# Fitting a nanobody to a helix, loop and strand of FabG

The binder covers a surface formed by a short helix, a loop and a strand of bacterial 3-oxoacyl-[acyl-carrier-protein] reductase FabG. Every structure and binding outcome here is computed, not measured.

Target: MRIRFDGITVAVAGAGHGFGRRIAHDFDGLGARVFACDLSVEELEDTATGTGIAAEAFDLTAPGAARGWITRVEEASGGPVGVLVCNAGGVRGQVMHPLEEVPEADWHALFDINLHAAFNLCAAVAPGMKRAGTGRIVTVSSSAGLRASLTGIQAYCAAKHGLVGLTRQLCHELGPHGITVNSVAPGFAPTNPASIAQFESYGSEGRKALLDGIALRRLGTAQDIANAVLFFASPLASWISGEVLSVNGGR

Starting nanobody: QVQLAESGGGLVQAGGSLRLSCAASGRTFSVKPDGWFRQAPGKERDFVAGIRLSTGSTYYADSVKGRFTITRDNYKNTLYLQMDSLKPEDTAVYYCKGLGFSESGLLLGNVWGQGTLVTVSS

The predicted pose of the binder on its target:
């Protein structure tokens, strides 16, 4: 059995690097009609060149931006989104601060990109998926959506827990329309500059301790995460919905 | 308005060669050509070859590997496809694809050329 996505419209939010880039490339190589978005023109240019991926650069958290993008995707493809991957997120350059020192604006910024963006994207694709009677929504959450975050950043952890909650709730609402909603919760897979710098900052003893805590004794890769996303998006996952899969090498 | 213009198509005998060119028209370079696709009669548009602009790495569909070569002239903002050892099954309309940008440099998706017909006779 081979997994293919021929003729299926796939929208990947947060595709400028890391997990999202790998996911977009894998869907493109498997025959999907891939649409991608991220903030950085340069990173998206790098994702899209040499591929069939239609990439747009914009701030996903701007009012109406997520819904406007999905409208353009549906118009360009001539049909509904078949697979939505919500991978946009991260810490937006923030570092941990004591709780009482966290500015409200910093808190809101992390909710905007890690939770509210996913809500707006899901809301935007749902009517088309309902009309088609089929759909796949895959959120990329985090171990921070299931337990305390290694970043120590309070809003990030809270927003990722909210994303897991949203995933579970939407499974029940959208299931009667033939739509599955699942989440991939990555473990430590340093695929972007911030996570690479975090891993390097641990020192040799800290890095060894981290690896000793992983049953498979290696860090995750973007491909490890992309594989789980592809599985959830595939016909092999047709009776899997509302699930949060930790992809962490056995932590 | 900037558009992509393909040239170099035509009729060729099996085993022959053609070289396609794709240039962005106009004085602004709001389109960066990066790939070739083709559409045979009654079929969907298929990937042929692409070039990753940041590294120059090239990618080919299995059906054309070893026979086709994609290159790019960055100064002229022009994309080329050298097609050698042509087969009747290569007969298709060949489309140039590029990345489209706004005047302010915002990436807006793909831009397609109008296509050039390549016919390979046996």
């Amino acid at each position: 059995m081979r997994i293919r996505f021929d003729g299926i419209t796939v929208a990947v939010a947060g595709a400028g690097h890391g997990f999202g880039r790998r996911i977009a490339h894998d869907f493109d190589g498997l025959g999907a009609r891939v649409f991608a978005c991220d903030l950085s023109v340069e990173e998206l240019e790098d994702t899209a060149t040499g591929t069939g991926i239609a990439a747009e650069a914009f701030d996903l958290t701007a009012p109406g931006a997520a819904r406007g993008w999905i409208t353009r995707v549906e118009e360009a493809s001539g049909g509904p989104v078949g697979v939505l991957v919500c991978n946009a997120g991260g810490v937006r350059g923030q570092v941990m601060h004591p709780l009482e020192e966290v500015p409200e604006a910093d808190w809101h910024a992390l909710f905007d990109i890690n939770l509210h963006a996913a809500f707006n994207l899901c809301a935007a694709v749902a009517p088309g998926m309902k009309r088609a009677g089929t759909g796949r929504i895959v959120t990329v959450s985090s171990s921070a959506g299931l337990r305390a975050s290694l970043t120590g950043i309070q809003a990030y952890c809270a927003a990722k827990h909210g994303l897991v909650g949203l995933t579970r709730q939407l499974c029940h609402e959208l299931g009667p329309h033939g739509i599955t909603v699942n989440s991939v919760a990555p473990g430590f897979a340093p695929t972007n500059p911030a996570s690479i710098a975090q891993f390097e900052s641990y020192g040799s003893e800290g890095r060894k301790a981290l690896l000793d805590g992983i049953a498979l004794r290696r860090l995750g890769t973007a491909q490890d995460i992309a594989n789980a996303v592809l599985f959830f998006a595939s016909p092999l996952a047709s009776w899997i919905s509302g699930e949060v899969l930790s992809v962490n090498g056995g932590r | 308005q900037v558009q992509l213009a393909e040239s170099g198509g035509g009729l060729v005998q099996a085993g022959g060669s053609l070289r396609l060119s794709c240039a962005a028209s106009g004085r602004t370079f709001s389109v960066k050509p990066d790939g070739w696709f083709r559409q045979a009669p009654g079929k969907e548009r298929d990937f042929v070859a692409g070039i990753r602009l940041s590294t120059g790495s090239t990618y080919y569909a299995d059906s054309v590997k070893g026979r086709f070569t994609i290159t790019r002239d960055n100064y002229k903002n022009t994309l080329y496809l050298q097609m050698d050892s042509l087969k009747p099954e290569d007969t298709a309309v060949y489309y140039c694809k590029g990345l489209g940008f706004s005047e302010s440099g915002l990436l807006l998706g793909n831009v397609w050329g109008q296509g050039t017909l390549v016919t390979v006779s046996s």

Numbering is sequential along each chain, not by an antibody scheme. Residues belong to the binder unless marked as the target's. Each trial alters the parent, the best design so far, and only improvements carry forward.

## CDR3 along the helix and strand

Problem 1. Phe101 rests against target Val41, and Leu106 against target Ala57. Do you think F101R with L106W holds the target more firmly?

Solution. No, far less firmly in the prediction. No reliable pose emerges, perhaps because these small nonpolar partners suit neither charge nor extra bulk.

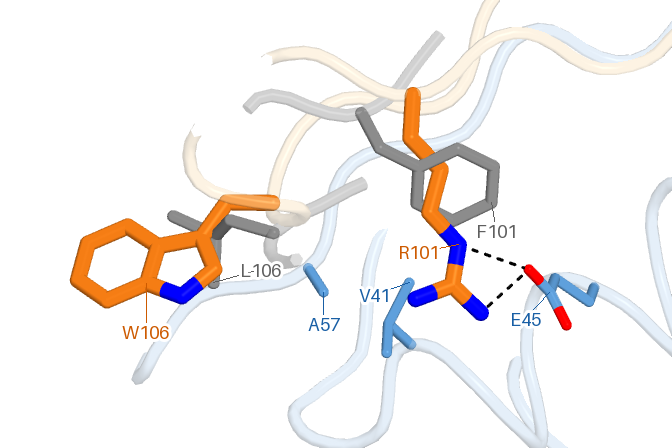
F101R and L106W beside target Val41, Glu45 and Ala57, with old side chains gray, new ones orange and target residues blue. Dashes in these pictures mark polar contacts in a single prediction; the discussion ignores those that don't recur across predictions.

Problem 2. Leu99 touches target Glu45 and Thr49, Phe101 touches target Val41, and Leu108 grazes target Ala55 and Glu56. What verdict describes the predicted effect of L99F, F101Y and L108I?

Solution. Improvement, and all three stay. Phe99 lies against target Glu45 and Ala48, Tyr101 hydrogen-bonds to that glutamate, and Ile108 still only grazes. Phe37, Phe47 and Tyr59 gain contacts with the target loop, while Lys32 loses its salt bridge. The new ring and hydroxyl plausibly suit the helix, though neither is tested alone.

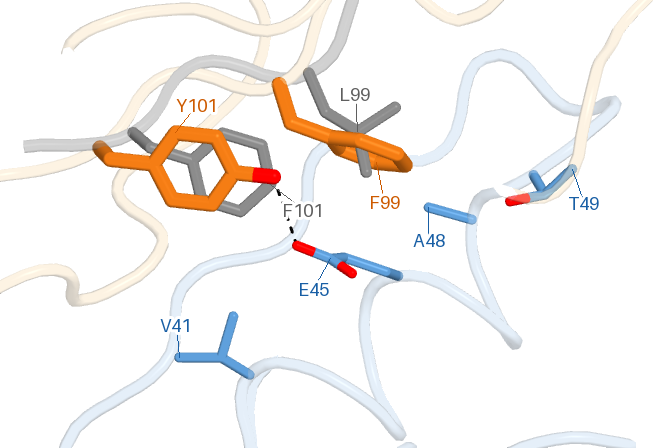
L99F and F101Y beside target Val41, Glu45, Ala48 and Thr49.

Problem 3. Leu106 and Ile108 skim the target, while Gly109 shares a backbone hydrogen bond with target Ala55. Is L106M with I108V and G109L an upgrade?

Solution. No, a large predicted downgrade, with no dependable placement. A side chain at 109 may crowd the paired backbones.

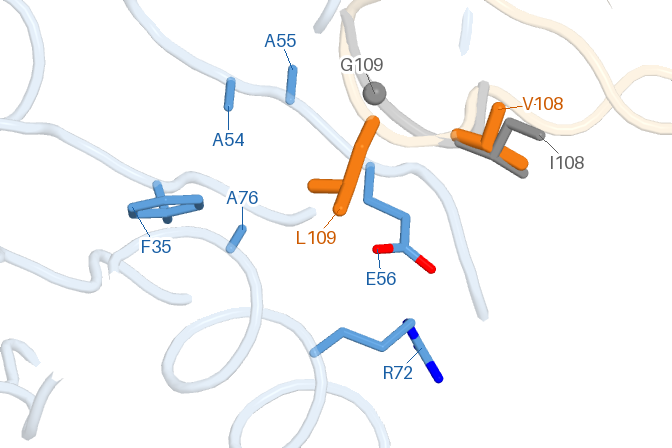
G109L and I108V near target Ala54, Ala55 and Glu56.

Problem 4. Beside Gly109 and its backbone bond, Asn110 touches target Ala54 and hydrogen-bonds to the backbone of target Gly52 and Ile53. Which binds more strongly, G109A with N110D or the parent?

Solution. The parent is predicted to, by far, and the variant's position is uncertain. Even a methyl may crowd the strand, and aspartate lacks asparagine's hydrogen-bond donor.

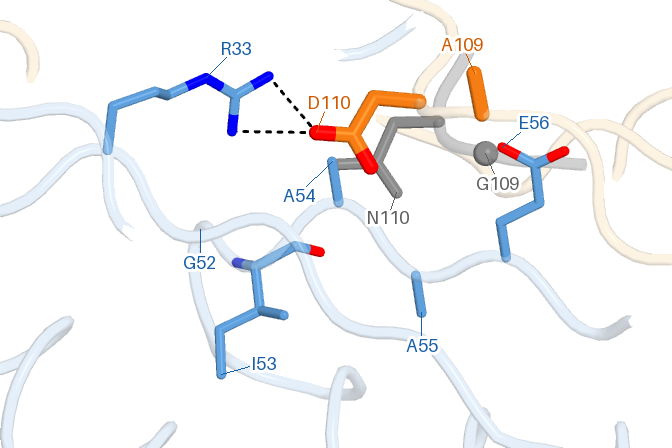
N110D and G109A near target Gly52, Ile53, Ala54 and Ala55.

Problem 5. Arg52 forms a salt bridge with target Asp46. Leu107 nestles among target Val41, Leu44 and Ala55, pairing backbones with target Ala57. Would R52Y with L107Y tighten the hold?

Solution. No, the computed hold is far weaker, with no convincing pose. Losing the charge or overfilling leucine's niche could explain it.

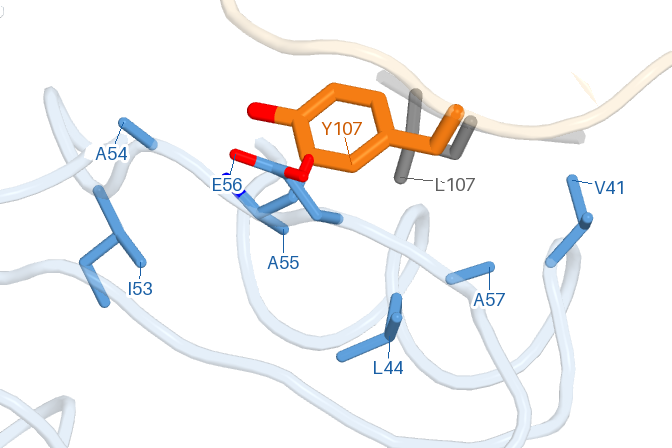
L107Y, laid onto the parent's pose, near target Val41, Leu44, Ala55 and Ala57.

Problem 6. Phe29 makes no lasting contact, and Leu106 brushes target Val41 and Ala57. What is the predicted effect of F29L with L106T?

Solution. Improvement, so both join the parent. Thr106 hydrogen-bonds to the backbone of target Ala57, while Leu29 stays uninvolved. The new bond may help, but the swaps are not separated.

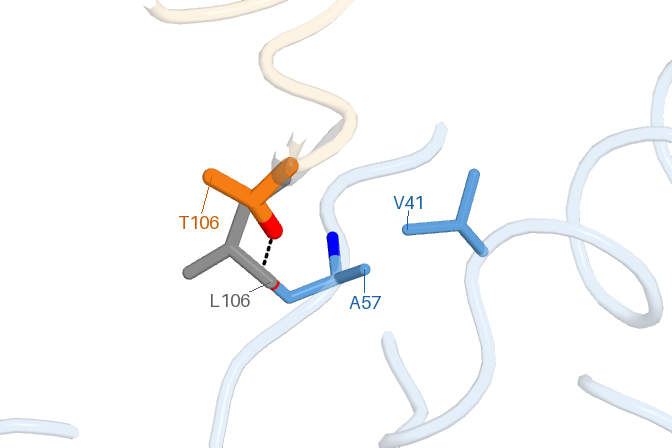
L106T beside target Val41 and Ala57.

## CDR2 and CDR3 around the helix and loop

Problem 7. Leu53 just reaches target Glu45, and Gly109 pairs with target Ala55. Is L53Y with G109Y an upgrade?

Solution. No, a steep predicted downgrade that leaves the pose unresolved. Crowding at 109 is again a suspect, although that glycine is never replaced alone.

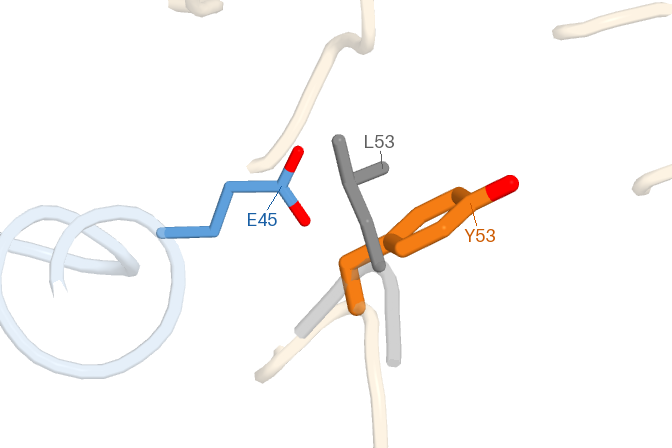
L53Y beside target Glu45.

Problem 8. Binder Gly50 has no steady partner, while Ser54 touches target Glu42 and hydrogen-bonds to target Asp46. Which is stronger, G50Y with S54K or the parent?

Solution. Neither; their predicted binding looks about equal, and the parent stays. Tyr50 meets target Thr49 and Gly50, and Lys54 forms a salt bridge with target Glu42. Arg52 and Tyr59 lose packing, which may cancel the gains.

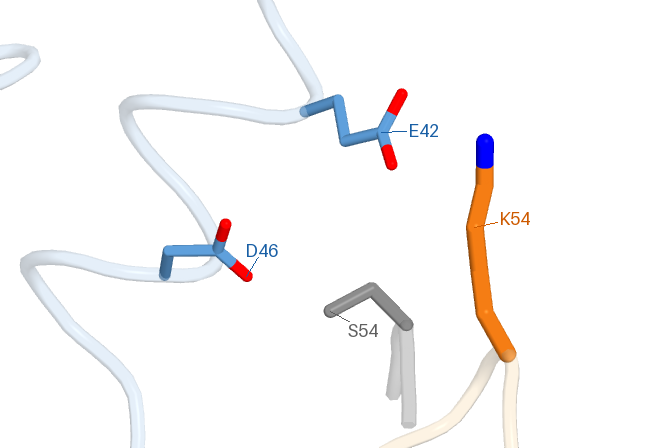
S54K beside target Glu42 and Asp46.

Problem 9. Ser54 bonds to target Asp46, and Phe99 covers target Glu45 and Ala48. Would you expect a firmer grip from S54G with F99W?

Solution. No, the modelled grip is much looser, with no trustworthy pose. Glycine gives up the hydroxyl, and tryptophan may be too large for this helix face.

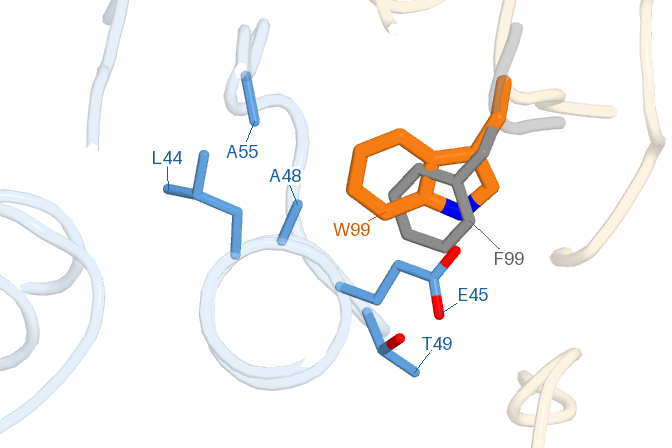
F99W near target Leu44, Glu45, Ala48 and Thr49.

Problem 10. Ile51 grazes target Thr49, and Asn110 bonds to the target loop's backbone. Which word sums up the predicted effect of I51R with N110S?

Solution. Decline. Arg51 still only grazes, and Ser110 merely brushes target Ile53 and Ala54. Serine is probably too short to keep asparagine's hydrogen bonds.

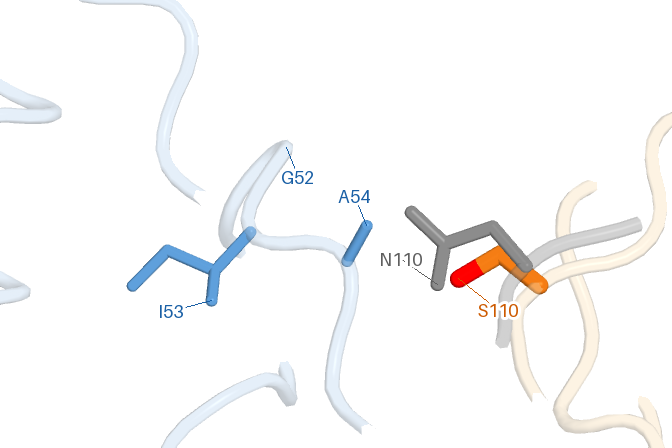
N110S beside target Gly52, Ile53 and Ala54.

Problem 11. Binder Gly50 lacks steady contacts, Ser54 meets target Glu42 and Asp46, and Ile108 skims the strand. Is G50W with S54K and I108Y an upgrade?

Solution. No, a large computed downgrade. Trp50 reaches the target loop, Lys54 bridges to target Glu42, and Tyr108 hardly engages. Phe47, Arg52 and Tyr59 lose packing, suggesting that added bulk displaces useful neighbors.

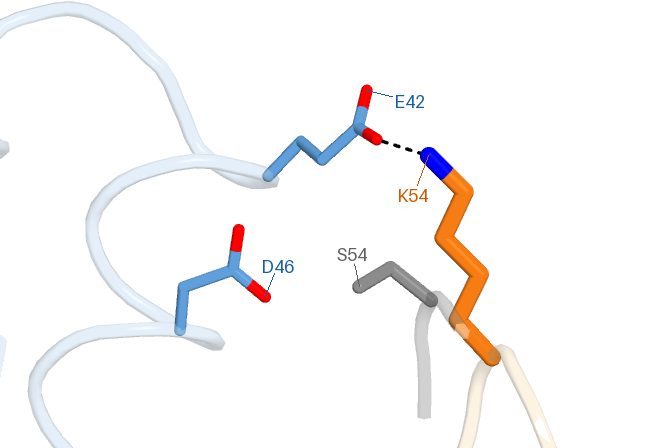
S54K with target Glu42 and Asp46.

Problem 12. Leu53 brushes target Glu45, Thr106 bonds to target Ala57, and Leu107 fills its nonpolar niche. How does L53H with T106F and L107F rank against the parent?

Solution. The parent is predicted to bind far more strongly, and the variant cannot be placed reliably. Adjacent rings may be too bulky between helix and strand.

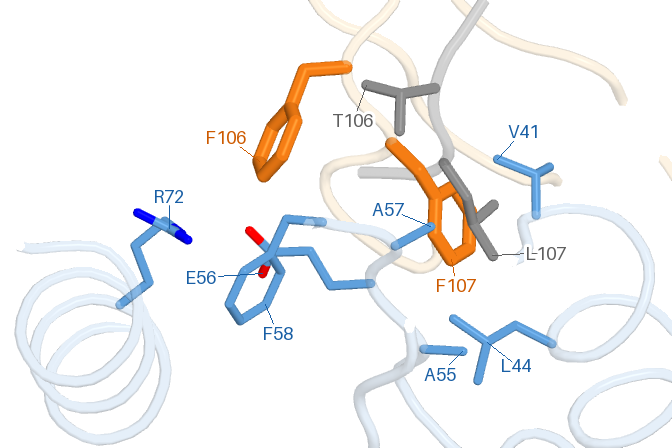
L107F and T106F near target Val41, Leu44, Ala55 and Ala57.

Problem 13. Asp34 skims target Thr49 and Gly50, binder Gly50 lacks a steady partner, and Gly105 grazes target Val41. Do D34S, G50D and G105L give a firmer hold?

Solution. No, the predicted hold is weaker. Ser34 loses contact and Leu105 still only grazes, yet Asp50 and Lys97 gain hydrogen bonds to the target backbone. The contacts do not explain the decline.

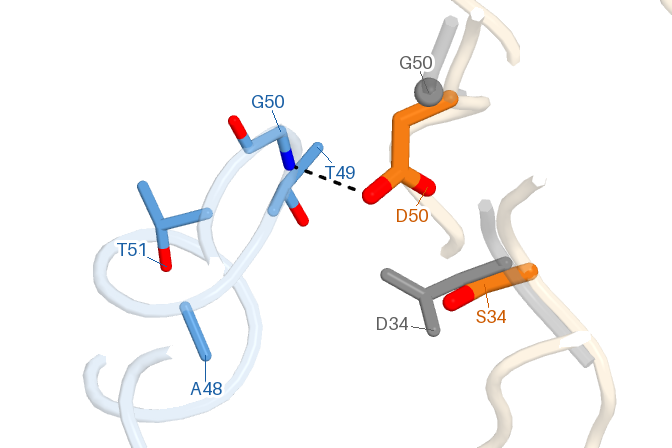
G50D and D34S beside target Ala48, Thr49, Gly50 and Thr51.

## Within the CDR3 loop

Problem 14. Neither Gly100 nor Ser102 touches the target consistently. What is predicted for G100L with S102T?

Solution. Improvement, and both are kept. Neither new residue makes steady contact. Elsewhere, Phe37 reaches target Gly50 and Lys97 bonds to the backbone of target Ala48, while Tyr59's contact and Thr106's hydrogen bond disappear. The effect may be indirect, through loop shape.

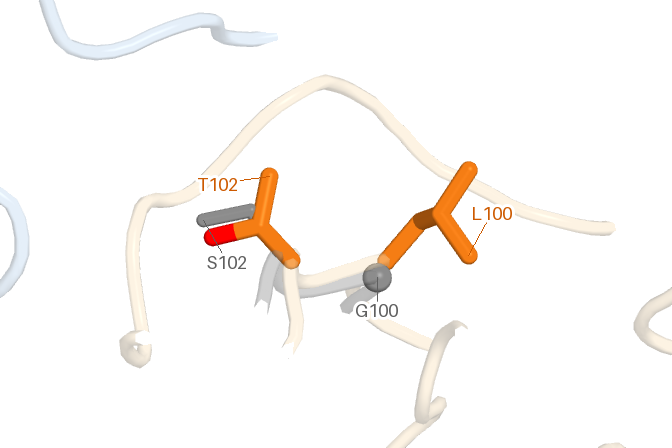
G100L and S102T, with no target residue close enough to draw.

Problem 15. Phe99 covers target Glu45 and Ala48, Gly105 grazes target Val41, and Ile108 now leans on target Glu56. Is F99L with G105P and I108L an upgrade?

Solution. No, a large predicted downgrade. Leu99 retains only target Ala48, while Pro105 and Leu108 make glancing contacts. Despite gains elsewhere, Arg52 loses its salt bridge and Leu107 loses target Val41. Removing the ring or stiffening the loop may shift the binder.

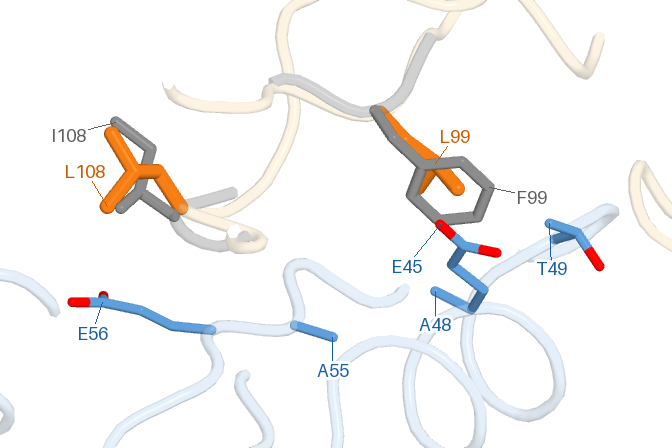
F99L and I108L near target Glu45, Ala48, Ala55 and Glu56.

## The whole interface

The best design comes from trial 14 and is predicted to bind far better than the start. It carries F29L, L99F, G100L, F101Y, S102T, L106T and L108I.

Final sequence: QVQLAESGGGLVQAGGSLRLSCAASGRTLSVKPDGWFRQAPGKERDFVAGIRLSTGSTYYADSVKGRFTITRDNYKNTLYLQMDSLKPEDTAVYYCKGFLYTESGTLIGNVWGQGTLVTVSS

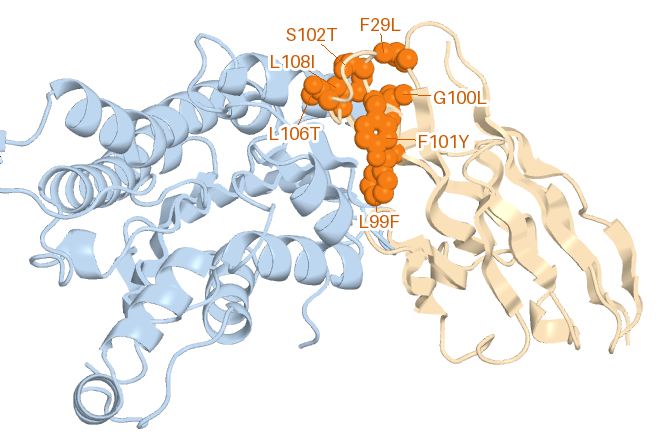
The final complex, with the target pale blue, the binder pale orange and side chains changed from the start as orange spheres.

The predictions favor a CDR3 that pairs backbones with the target strand, with leucine in the nonpolar niche at 107, glycine at 109 and asparagine's amide at 110. Against the helix, they favor phenylalanine at 99, tyrosine at 101 for target Glu45, and arginine at 52 for target Asp46. Aromatic Phe37, Phe47 and Trp112 cover the target loop, while Lys97 donates hydrogen bonds to the target backbone.

Because the swaps come in groups, individual blame remains an inference, but the predictions favor avoiding side chains at 109, aromatic rings at 106 and 107, tryptophan at 50 or 99, and loss of the amide at 110.